# Reading a two-helix interface on a DUF3077 domain-containing protein

## The surface being covered

What does the binder have to cover? The target is a DUF3077 domain-containing protein from Pseudomonas, and the surface in question is built from helices. It mixes greasy side chains with polar and charged ones, so a binder needs both kinds of partner. Structures and outcomes alike come from a structural model: they are plausible expectations that no experiment has checked.

Target sequence: MKKIVPDPPRVLSYLTLSSDLSPEDASTEAEALMICLHQILDLYFDSSDQDKRQTLINTSLYLSQLLQPLTRHAAGAQP

Starting binder, the first baseline: SLMRELLKQLIAQIKQIITEMIEQGNPKAAKLLFLLIKILKIVLEALKEVEKAEGEEEETEEAKETEEFIKEAEKKAEELEKEAQ

In silico complex, binder last:
Amino acid sequence: MKKIVPDPPRVLSYLTLSSDLSPEDASTEAEALMICLHQILDLYFDSSDQDKRQTLINTSLYLSQLLQPLTRHAAGAQP
Amino acid sequence: SLMRELLKQLIAQIKQIITEMIEQGNPKAAKLLFLLIKILKIVLEALKEVEKAEGEEEETEEAKETEEFIKEAEKKAEELEKEAQ
């Protein structure tokens, strides 16, 4: 009942997934994005600079917004 | 602090995605679910570090809730993995 689905940022409002994208391809892209997120978090723990740490988390938050359409596509929300 | 806020937002976003994947119940998604849970564990570690630096000596309620969420999510992911055959 509460708003559980966050309002997507502007990134999603101008991005659409290709109608030809297979669930397997969406899964592959989601994996690649998760690897990027893991790498960004590794850099976070390696840094002691607060400004750099904040930038890395901001970047992670932005990129994580791309996961939702990809995981929905991969999970079979498609006919 | 700002960092604490950003980490909480990231945790919330990842939890939402995990919840949706579990509700969908697609056995093919089990691998993705484990990867995302791993990401959530790493972000939780970052949150705990920031909270400790801000003077919290005990685990916060947010951290405890997230740990319980992870435990339950791992169970569900394992069930989906077994169904993937």

Which parts of the binder face the target? Helix 1 runs along target residues from Tyr44 to Ala75, with Met3, Leu7, Leu10 and Ile17 supplying greasy contacts and Glu20 pairing with the target's Arg72. Helix 2 lies mostly against target residues Ser27 to Phe45, where Leu32, Leu35, Leu36 and Ile42 do much of the packing. Binder Lys31 and Glu49 add salt bridges to target Glu31 and Arg53.

## Met3, Gln9 and the length of helix 2

What happens when M3F, E45G and A46S are made together? In the baseline, binder Met3 packs against target Tyr44, Arg53, Gln54 and Ile57. On helix 2, Glu45 lies against Phe45, and Ala46 against Tyr44 and Phe45.

Prediction: the variant is expected to hurt binding, so the baseline stays. The model does not settle on a placement for it, leaving its new contacts unknown. Glycine loosens helices, which may contribute, but the three mutations cannot be separated.

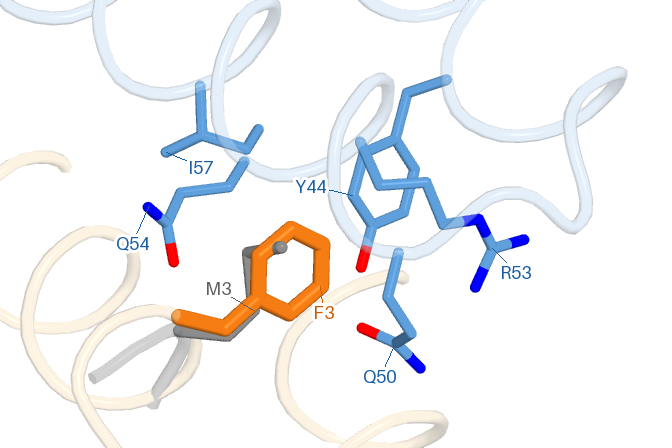
Close-up of M3F laid onto the earlier design's pose, with the old side chain gray, the new one orange and target residues Tyr44, Gln50, Arg53, Gln54 and Ile57 blue. Each close-up shows one of several predicted models, with close polar atoms joined by dashes; some don't hold up in repeat predictions, and the text doesn't count them.

What does Q9E do, on its own, in the middle of helix 1? Binder Gln9 packs on target Leu61.

Prediction: the mutation is predicted to be neutral, and the baseline is kept. Glu9 still packs on Leu61. The likely reason is that the two side chains are similar in size, and the added charge meets no charged partner here.

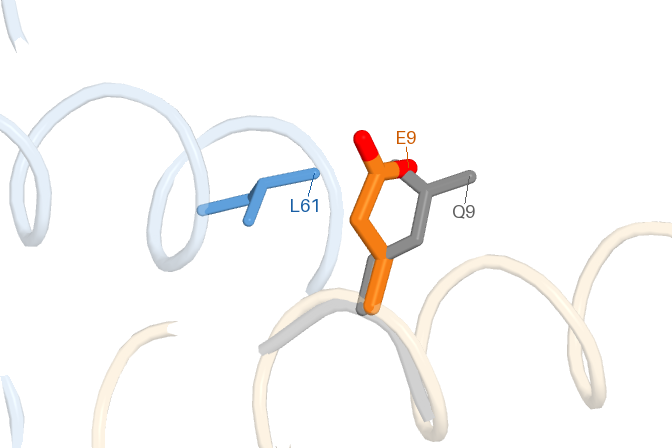
Close-up of Q9E beside target Leu61.

Can one greasy side chain replace another in I39L? Binder Ile39, on helix 2, packs on target Leu37.

Prediction: this variant comes out level with the baseline, which does not change. Leu39 keeps Leu37 and adds Leu41, while binder Leu32 loses its contact with Ala30. Both side chains are greasy and equal in size, which probably explains the small effect.

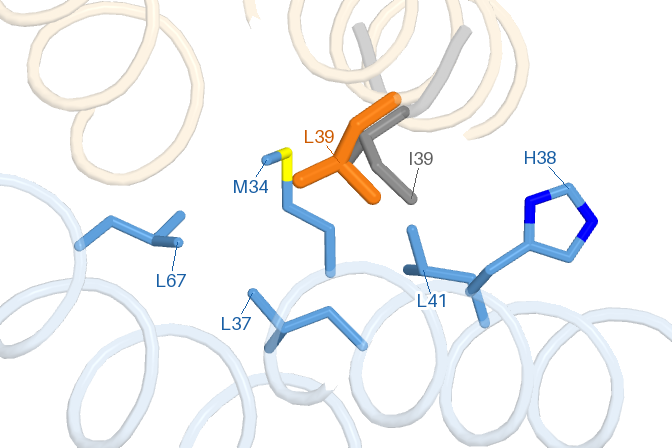
Close-up of I39L, with target residues Met34, Leu37, His38, Leu41 and Leu67.

How does the complex respond to M3R, L32V and E49Y together? Met3 has the contacts described above. Leu32 packs on target Ser27, Ala30, Glu31 and Met34, and Glu49 forms a salt bridge with Arg53.

Prediction: the variant is predicted to destabilize the complex, and the baseline stands. No reliable placement emerges. Arg3 would bring positive charge near target Arg53 just as E49Y removes the negative partner, a plausible cause, though L32V may share the blame.

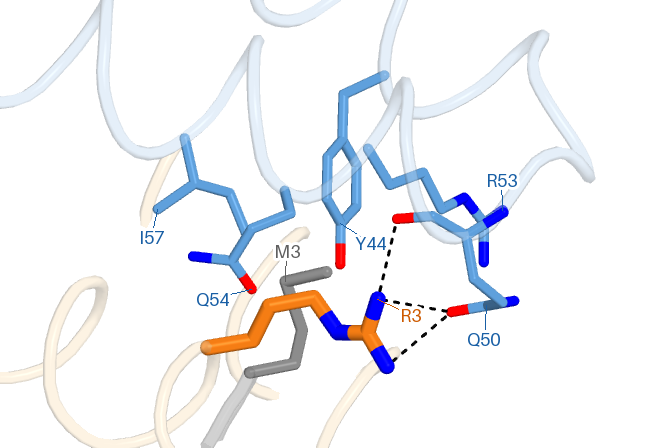
Close-up of M3R, with target residues Tyr44, Gln50, Arg53, Gln54 and Ile57.

## From the start of helix 2 back to helix 1

What does A29M change near the start of helix 2? Binder Ala29 has no steady contact with the target.

Prediction: the mutation is expected to help, and the variant becomes the new baseline. Met29 now packs on target Thr71, Ala74 and Ala75. A longer, greasy side chain probably reaches a surface that alanine is too short to touch.

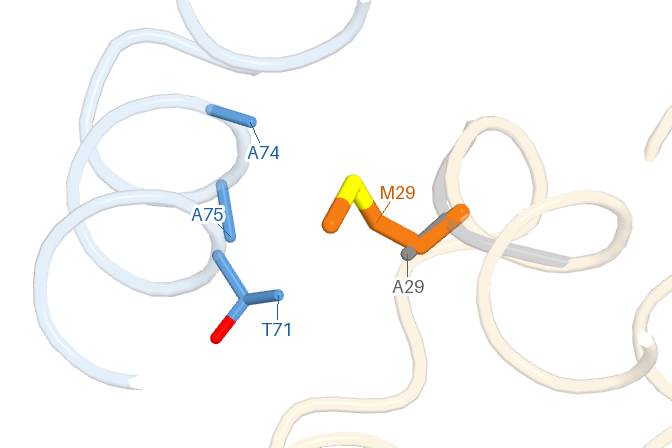
Close-up of A29M, with target residues Thr71, Ala74 and Ala75.

What follows from Q13K, E20L and E45A in one variant? Gln13 only grazes target Ser64 and Gln65, and Glu45 just brushes Phe45. Glu20 does more: it hydrogen-bonds to Gln68, and both packs against and forms a salt bridge with Arg72.

Prediction: predicted affinity decreases sharply, and the A29M design remains the baseline. The model cannot place this variant with confidence. Leucine has no charge to offer Arg72, which likely matters, but the other two mutations are not ruled out.

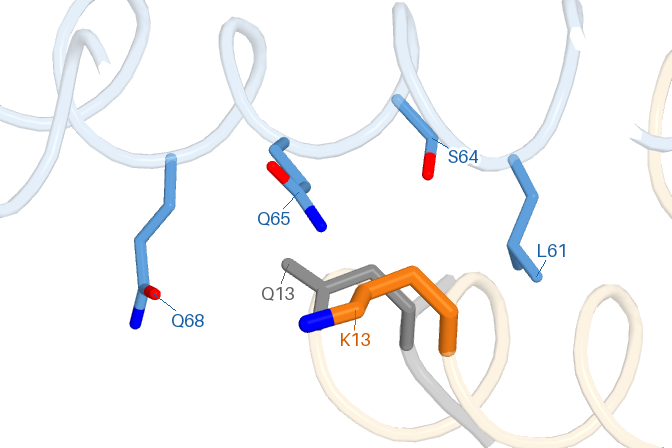
Close-up of Q13K, with target residues Leu61, Ser64, Gln65 and Gln68.

Does E59P, in the loop beyond helix 2, affect binding? Glu59 makes no steady contact with the target.

Prediction: neutral, with no change of baseline. Pro59 makes no steady contact either, so the interface gives little reason to expect an effect.

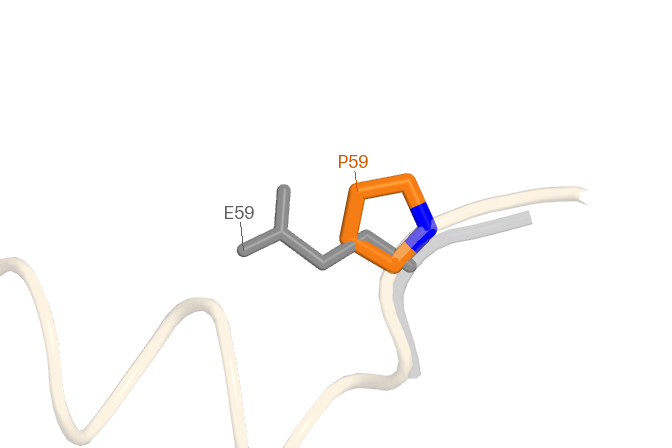
Close-up of E59P, with no target residue near enough to be drawn.

What do L2N, Q9E and Q13N do as a set along helix 1? Leu2 packs on target Gln54, Gln9 packs on Leu61, and Gln13 touches Ser64 and Gln65 only lightly.

Prediction: the variant is predicted to be beneficial and becomes the baseline. Asn2 now only skims Gln54, Glu9 keeps Leu61, and Asn13 gains a hydrogen bond to Ser64. That polar pairing may help, but the gain belongs to the set. Q9E alone was neutral on the starting design.

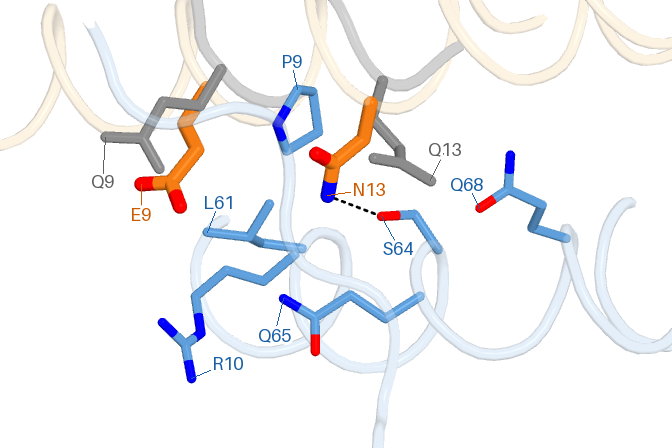
Close-up of Q13N and Q9E, with target residues Pro9, Arg10, Leu61, Ser64, Gln65 and Gln68.

## Helix 1 along target residues Gln54 to Arg72

Is there room for an aromatic ring in L7Y? Binder Leu7 packs on target Ile57.

Prediction: the mutation is predicted to be strongly deleterious, so the baseline is unchanged. The tyrosine's position is left unresolved. It is bulkier than leucine and carries a polar hydroxyl, and either feature could suit the spot beside Ile57 poorly.

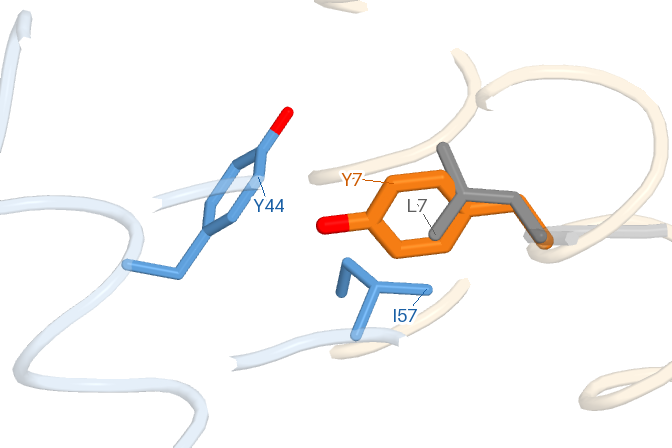
Close-up of L7Y, with target residues Tyr44 and Ile57.

What if N13R, E20F and A46E arrive together? Asn13 hydrogen-bonds to target Ser64, Glu20 engages Gln68 and Arg72, and Ala46 packs on Tyr44 and Phe45.

Prediction: this variant falls far behind, and the baseline holds. Its contacts cannot be read with confidence. Phenylalanine, like the leucine tried earlier at position 20, cannot form the salt bridge to Arg72. That is a likely factor, not an isolated one.

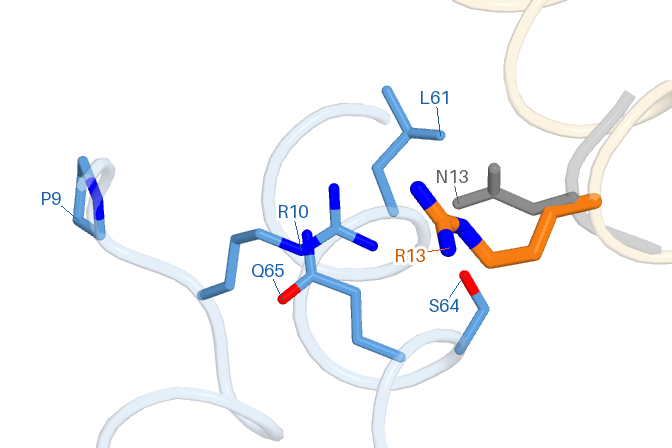
Close-up of N13R, with target residues Pro9, Arg10, Leu61, Ser64 and Gln65.

Does the choice of small polar residue matter in N2T? Asn2 lightly touches target Gln54.

Prediction: the swap is predicted to be neutral, and the baseline keeps Asn2. Thr2 makes the same light contact, so a similarly small, polar side chain seems to serve equally well.

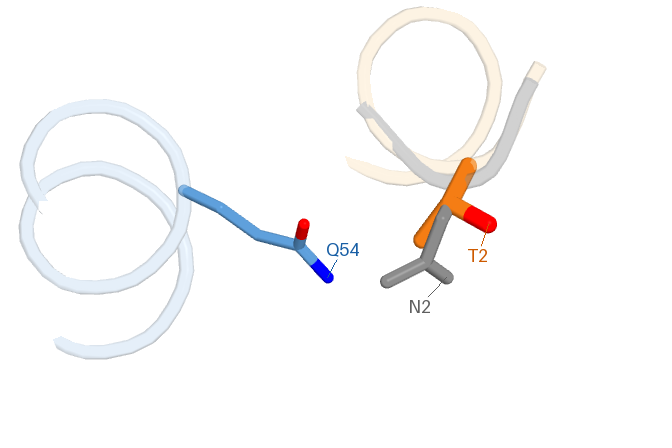
Close-up of N2T beside target Gln54.

How do Q16E, L36I and K38Q fare in combination? Gln16 lightly touches target Gln68, Leu36 packs on Met34, and Lys38 has a slight contact with His38.

Prediction: the variant is expected to hurt badly, and it is set aside. Glu16 and Ile36 keep their contacts, while Gln38 loses its own. Elsewhere, binder Leu6 no longer packs on Gln54, nor Glu20 on Arg72. These losses agree with the direction, but do not show which mutation is responsible.

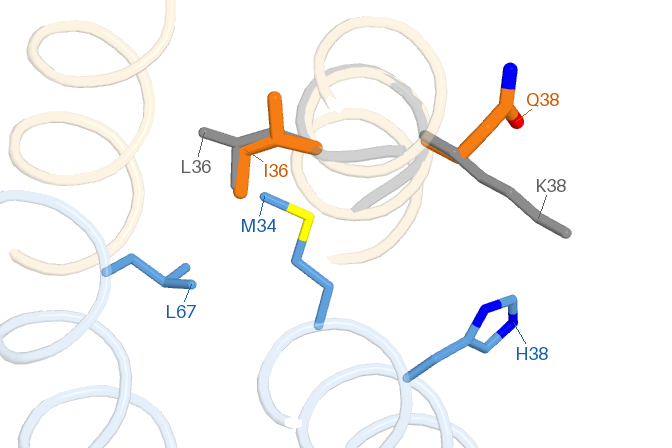
Close-up of L36I and K38Q, with target residues Met34, His38 and Leu67.

Is leucine an equal substitute in I17L? Binder Ile17 packs on target Leu67 and Gln68.

Prediction: the variant comes out behind, and the baseline remains. Leu17 touches the same two residues, but nearby Glu20 loses its hydrogen bond to Gln68 and its packing on Arg72. The changed shape of the side chain may disturb this neighbor, even though its greasy character is kept.

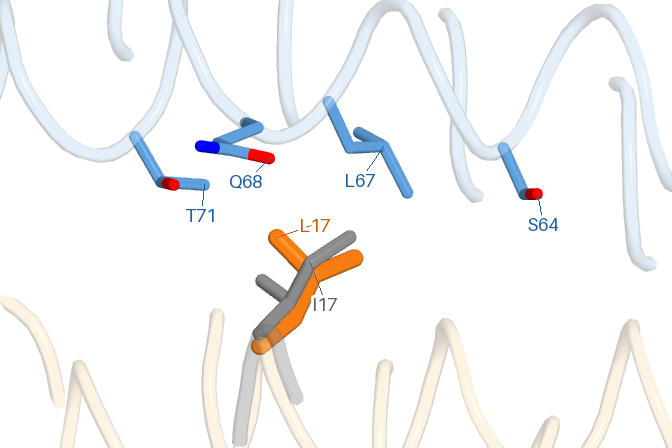
Close-up of I17L, with target residues Ser64, Leu67, Gln68 and Thr71.

## Both helices, from Leu61 across to Tyr44

What do N2L, E9Q and A12S do together? The first two restore the starting residues. Asn2 grazes target Gln54, Glu9 packs on Leu61, and Ala12 has no steady target contact.

Prediction: the variant is predicted to destabilize the complex, leaving the baseline in place. Leu2 packs on Gln54 again and Gln9 keeps Leu61, but binder Leu6 loses Gln54. More contact at position 2 therefore brings no overall gain, and the cause within the set stays open.

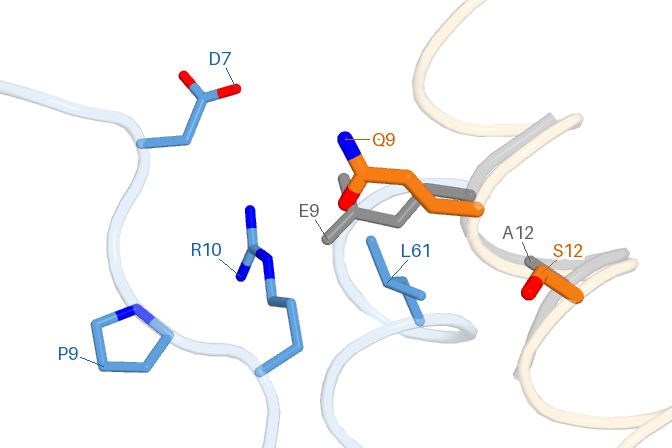
Close-up of E9Q and A12S, with target residues Asp7, Pro9, Arg10 and Leu61.

What happens with E20Q, I42Q and A46P? Glu20 holds Gln68 and Arg72, Ile42 packs on target His38, Leu41 and Phe45, and Ala46 packs on Tyr44 and Phe45.

Prediction: predicted affinity drops by a large margin, and the baseline is retained. The model gives no dependable arrangement. The set removes a charge facing Arg72, puts a polar group among greasy residues and adds a helix-disrupting proline. Any of these could contribute.

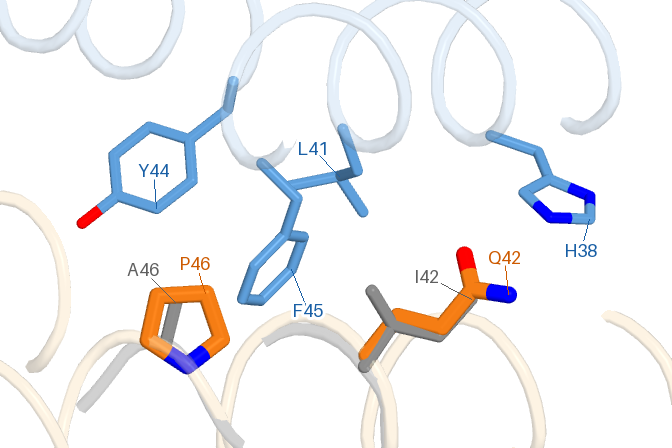
Close-up of I42Q and A46P laid onto the earlier design's pose, with target residues His38, Leu41, Tyr44 and Phe45.

Can a polar side chain take over in L10N? Binder Leu10 packs on target Ser60 and Leu61.

Prediction: this single mutation is expected to hurt severely, and the baseline stays. Asn10 has no clear placement. Asparagine is smaller and polar, so it is probably a poor match for greasy Leu61.

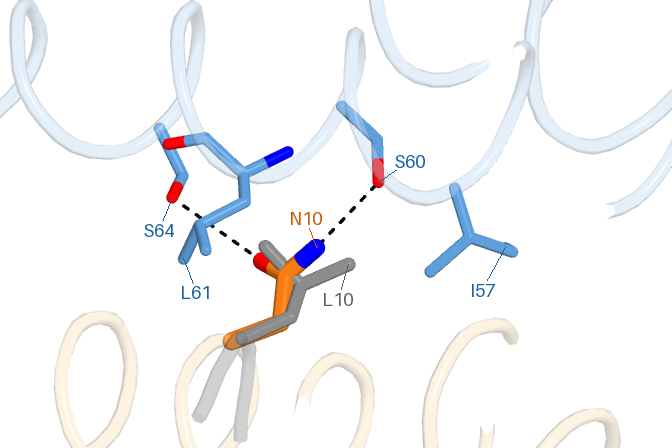
Close-up of L10N, with target residues Ile57, Ser60, Leu61 and Ser64.

What does F34K do on helix 2, away from the target? Phe34 makes no steady contact with it.

Prediction: the variant comes out far ahead and becomes the baseline. Lys34 does not touch the target either, and binder Ile39 even loses Leu37. The contacts do not explain the gain. If the position is open to water, a charged side chain may simply suit it better than a greasy ring.

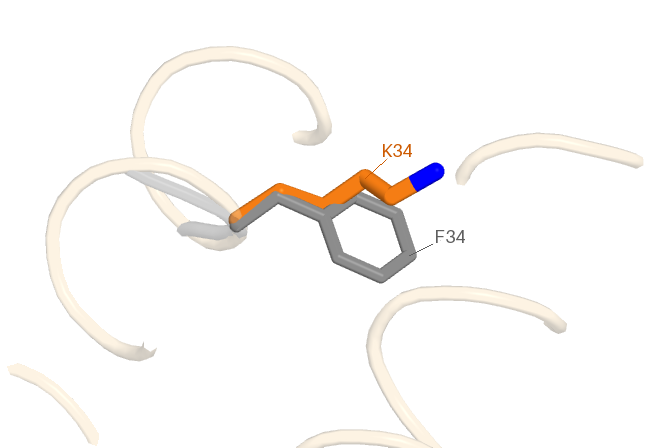
Close-up of F34K, with no target residue near enough to be drawn.

Does trimming a side chain matter in V50A? Val50 lightly touches target Tyr44.

Prediction: neutral, so the baseline keeps Val50. Ala50 loses the touch, which was probably too slight to count for much.

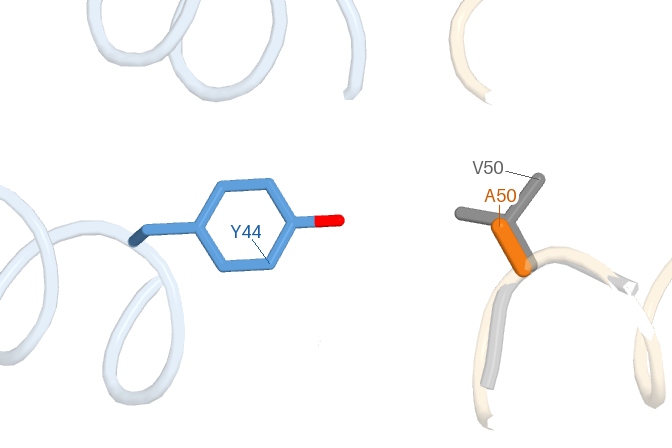
Close-up of V50A beside target Tyr44.

Which design leads overall? It is the baseline set by F34K, which also carries L2N, Q9E, Q13N and A29M. It is predicted to bind far better than the starting design.

Final binder: SNMRELLKELIANIKQIITEMIEQGNPKMAKLLKLLIKILKIVLEALKEVEKAEGEEEETEEAKETEEFIKEAEKKAEELEKEAQ

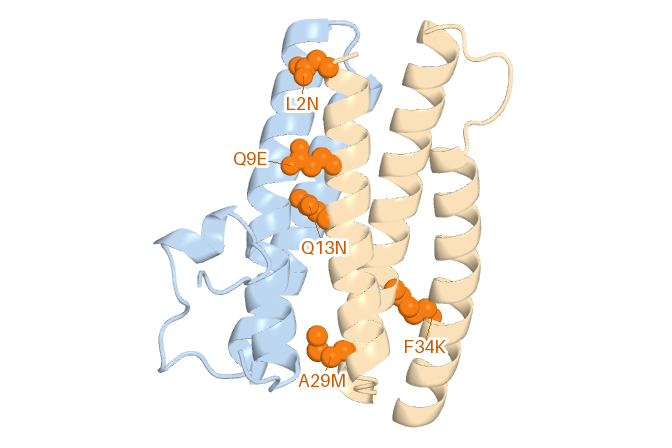
The whole final complex, with the target pale blue, the binder pale orange and the side chains that differ from the start shown as orange spheres.

## What this target wants from a binder

Where does the interface want greasy side chains? On helix 1, the predictions favor Met3, Leu6, Leu7, Leu10 and Ile17 along target residues Tyr44 to Gln68. Leu7 and Leu10 have the clearest support, since L7Y and L10N each hurt strongly alone. Ile17 is sensitive even to leucine, whereas Ile39 tolerates it. On helix 2, Leu32, Leu35, Leu36, Ile42 and Val43 cover the stretch from Ser27 to Phe45, and Met29 extends the contact to Thr71, Ala74 and Ala75.

Where does charge or polarity belong? Glu20 faces Arg72, and leucine, phenylalanine and glutamine there all appear in strongly losing variants, though never alone. Lys31 and Glu49 pair with target Glu31 and Arg53. Asn13 can hydrogen-bond to Ser64, and a small polar residue suits position 2, where asparagine and threonine score alike.

What is best avoided? The predictions disfavor polar or bulkier replacements in the greasy core of helix 1 and the loss of negative charge at position 20. Ala46 is best left alone, with some doubt, because serine, glutamate and proline there were tried only within losing sets. Away from the target, F34K suggests that positions without contacts also deserve attention, while E59P shows that not every such change matters.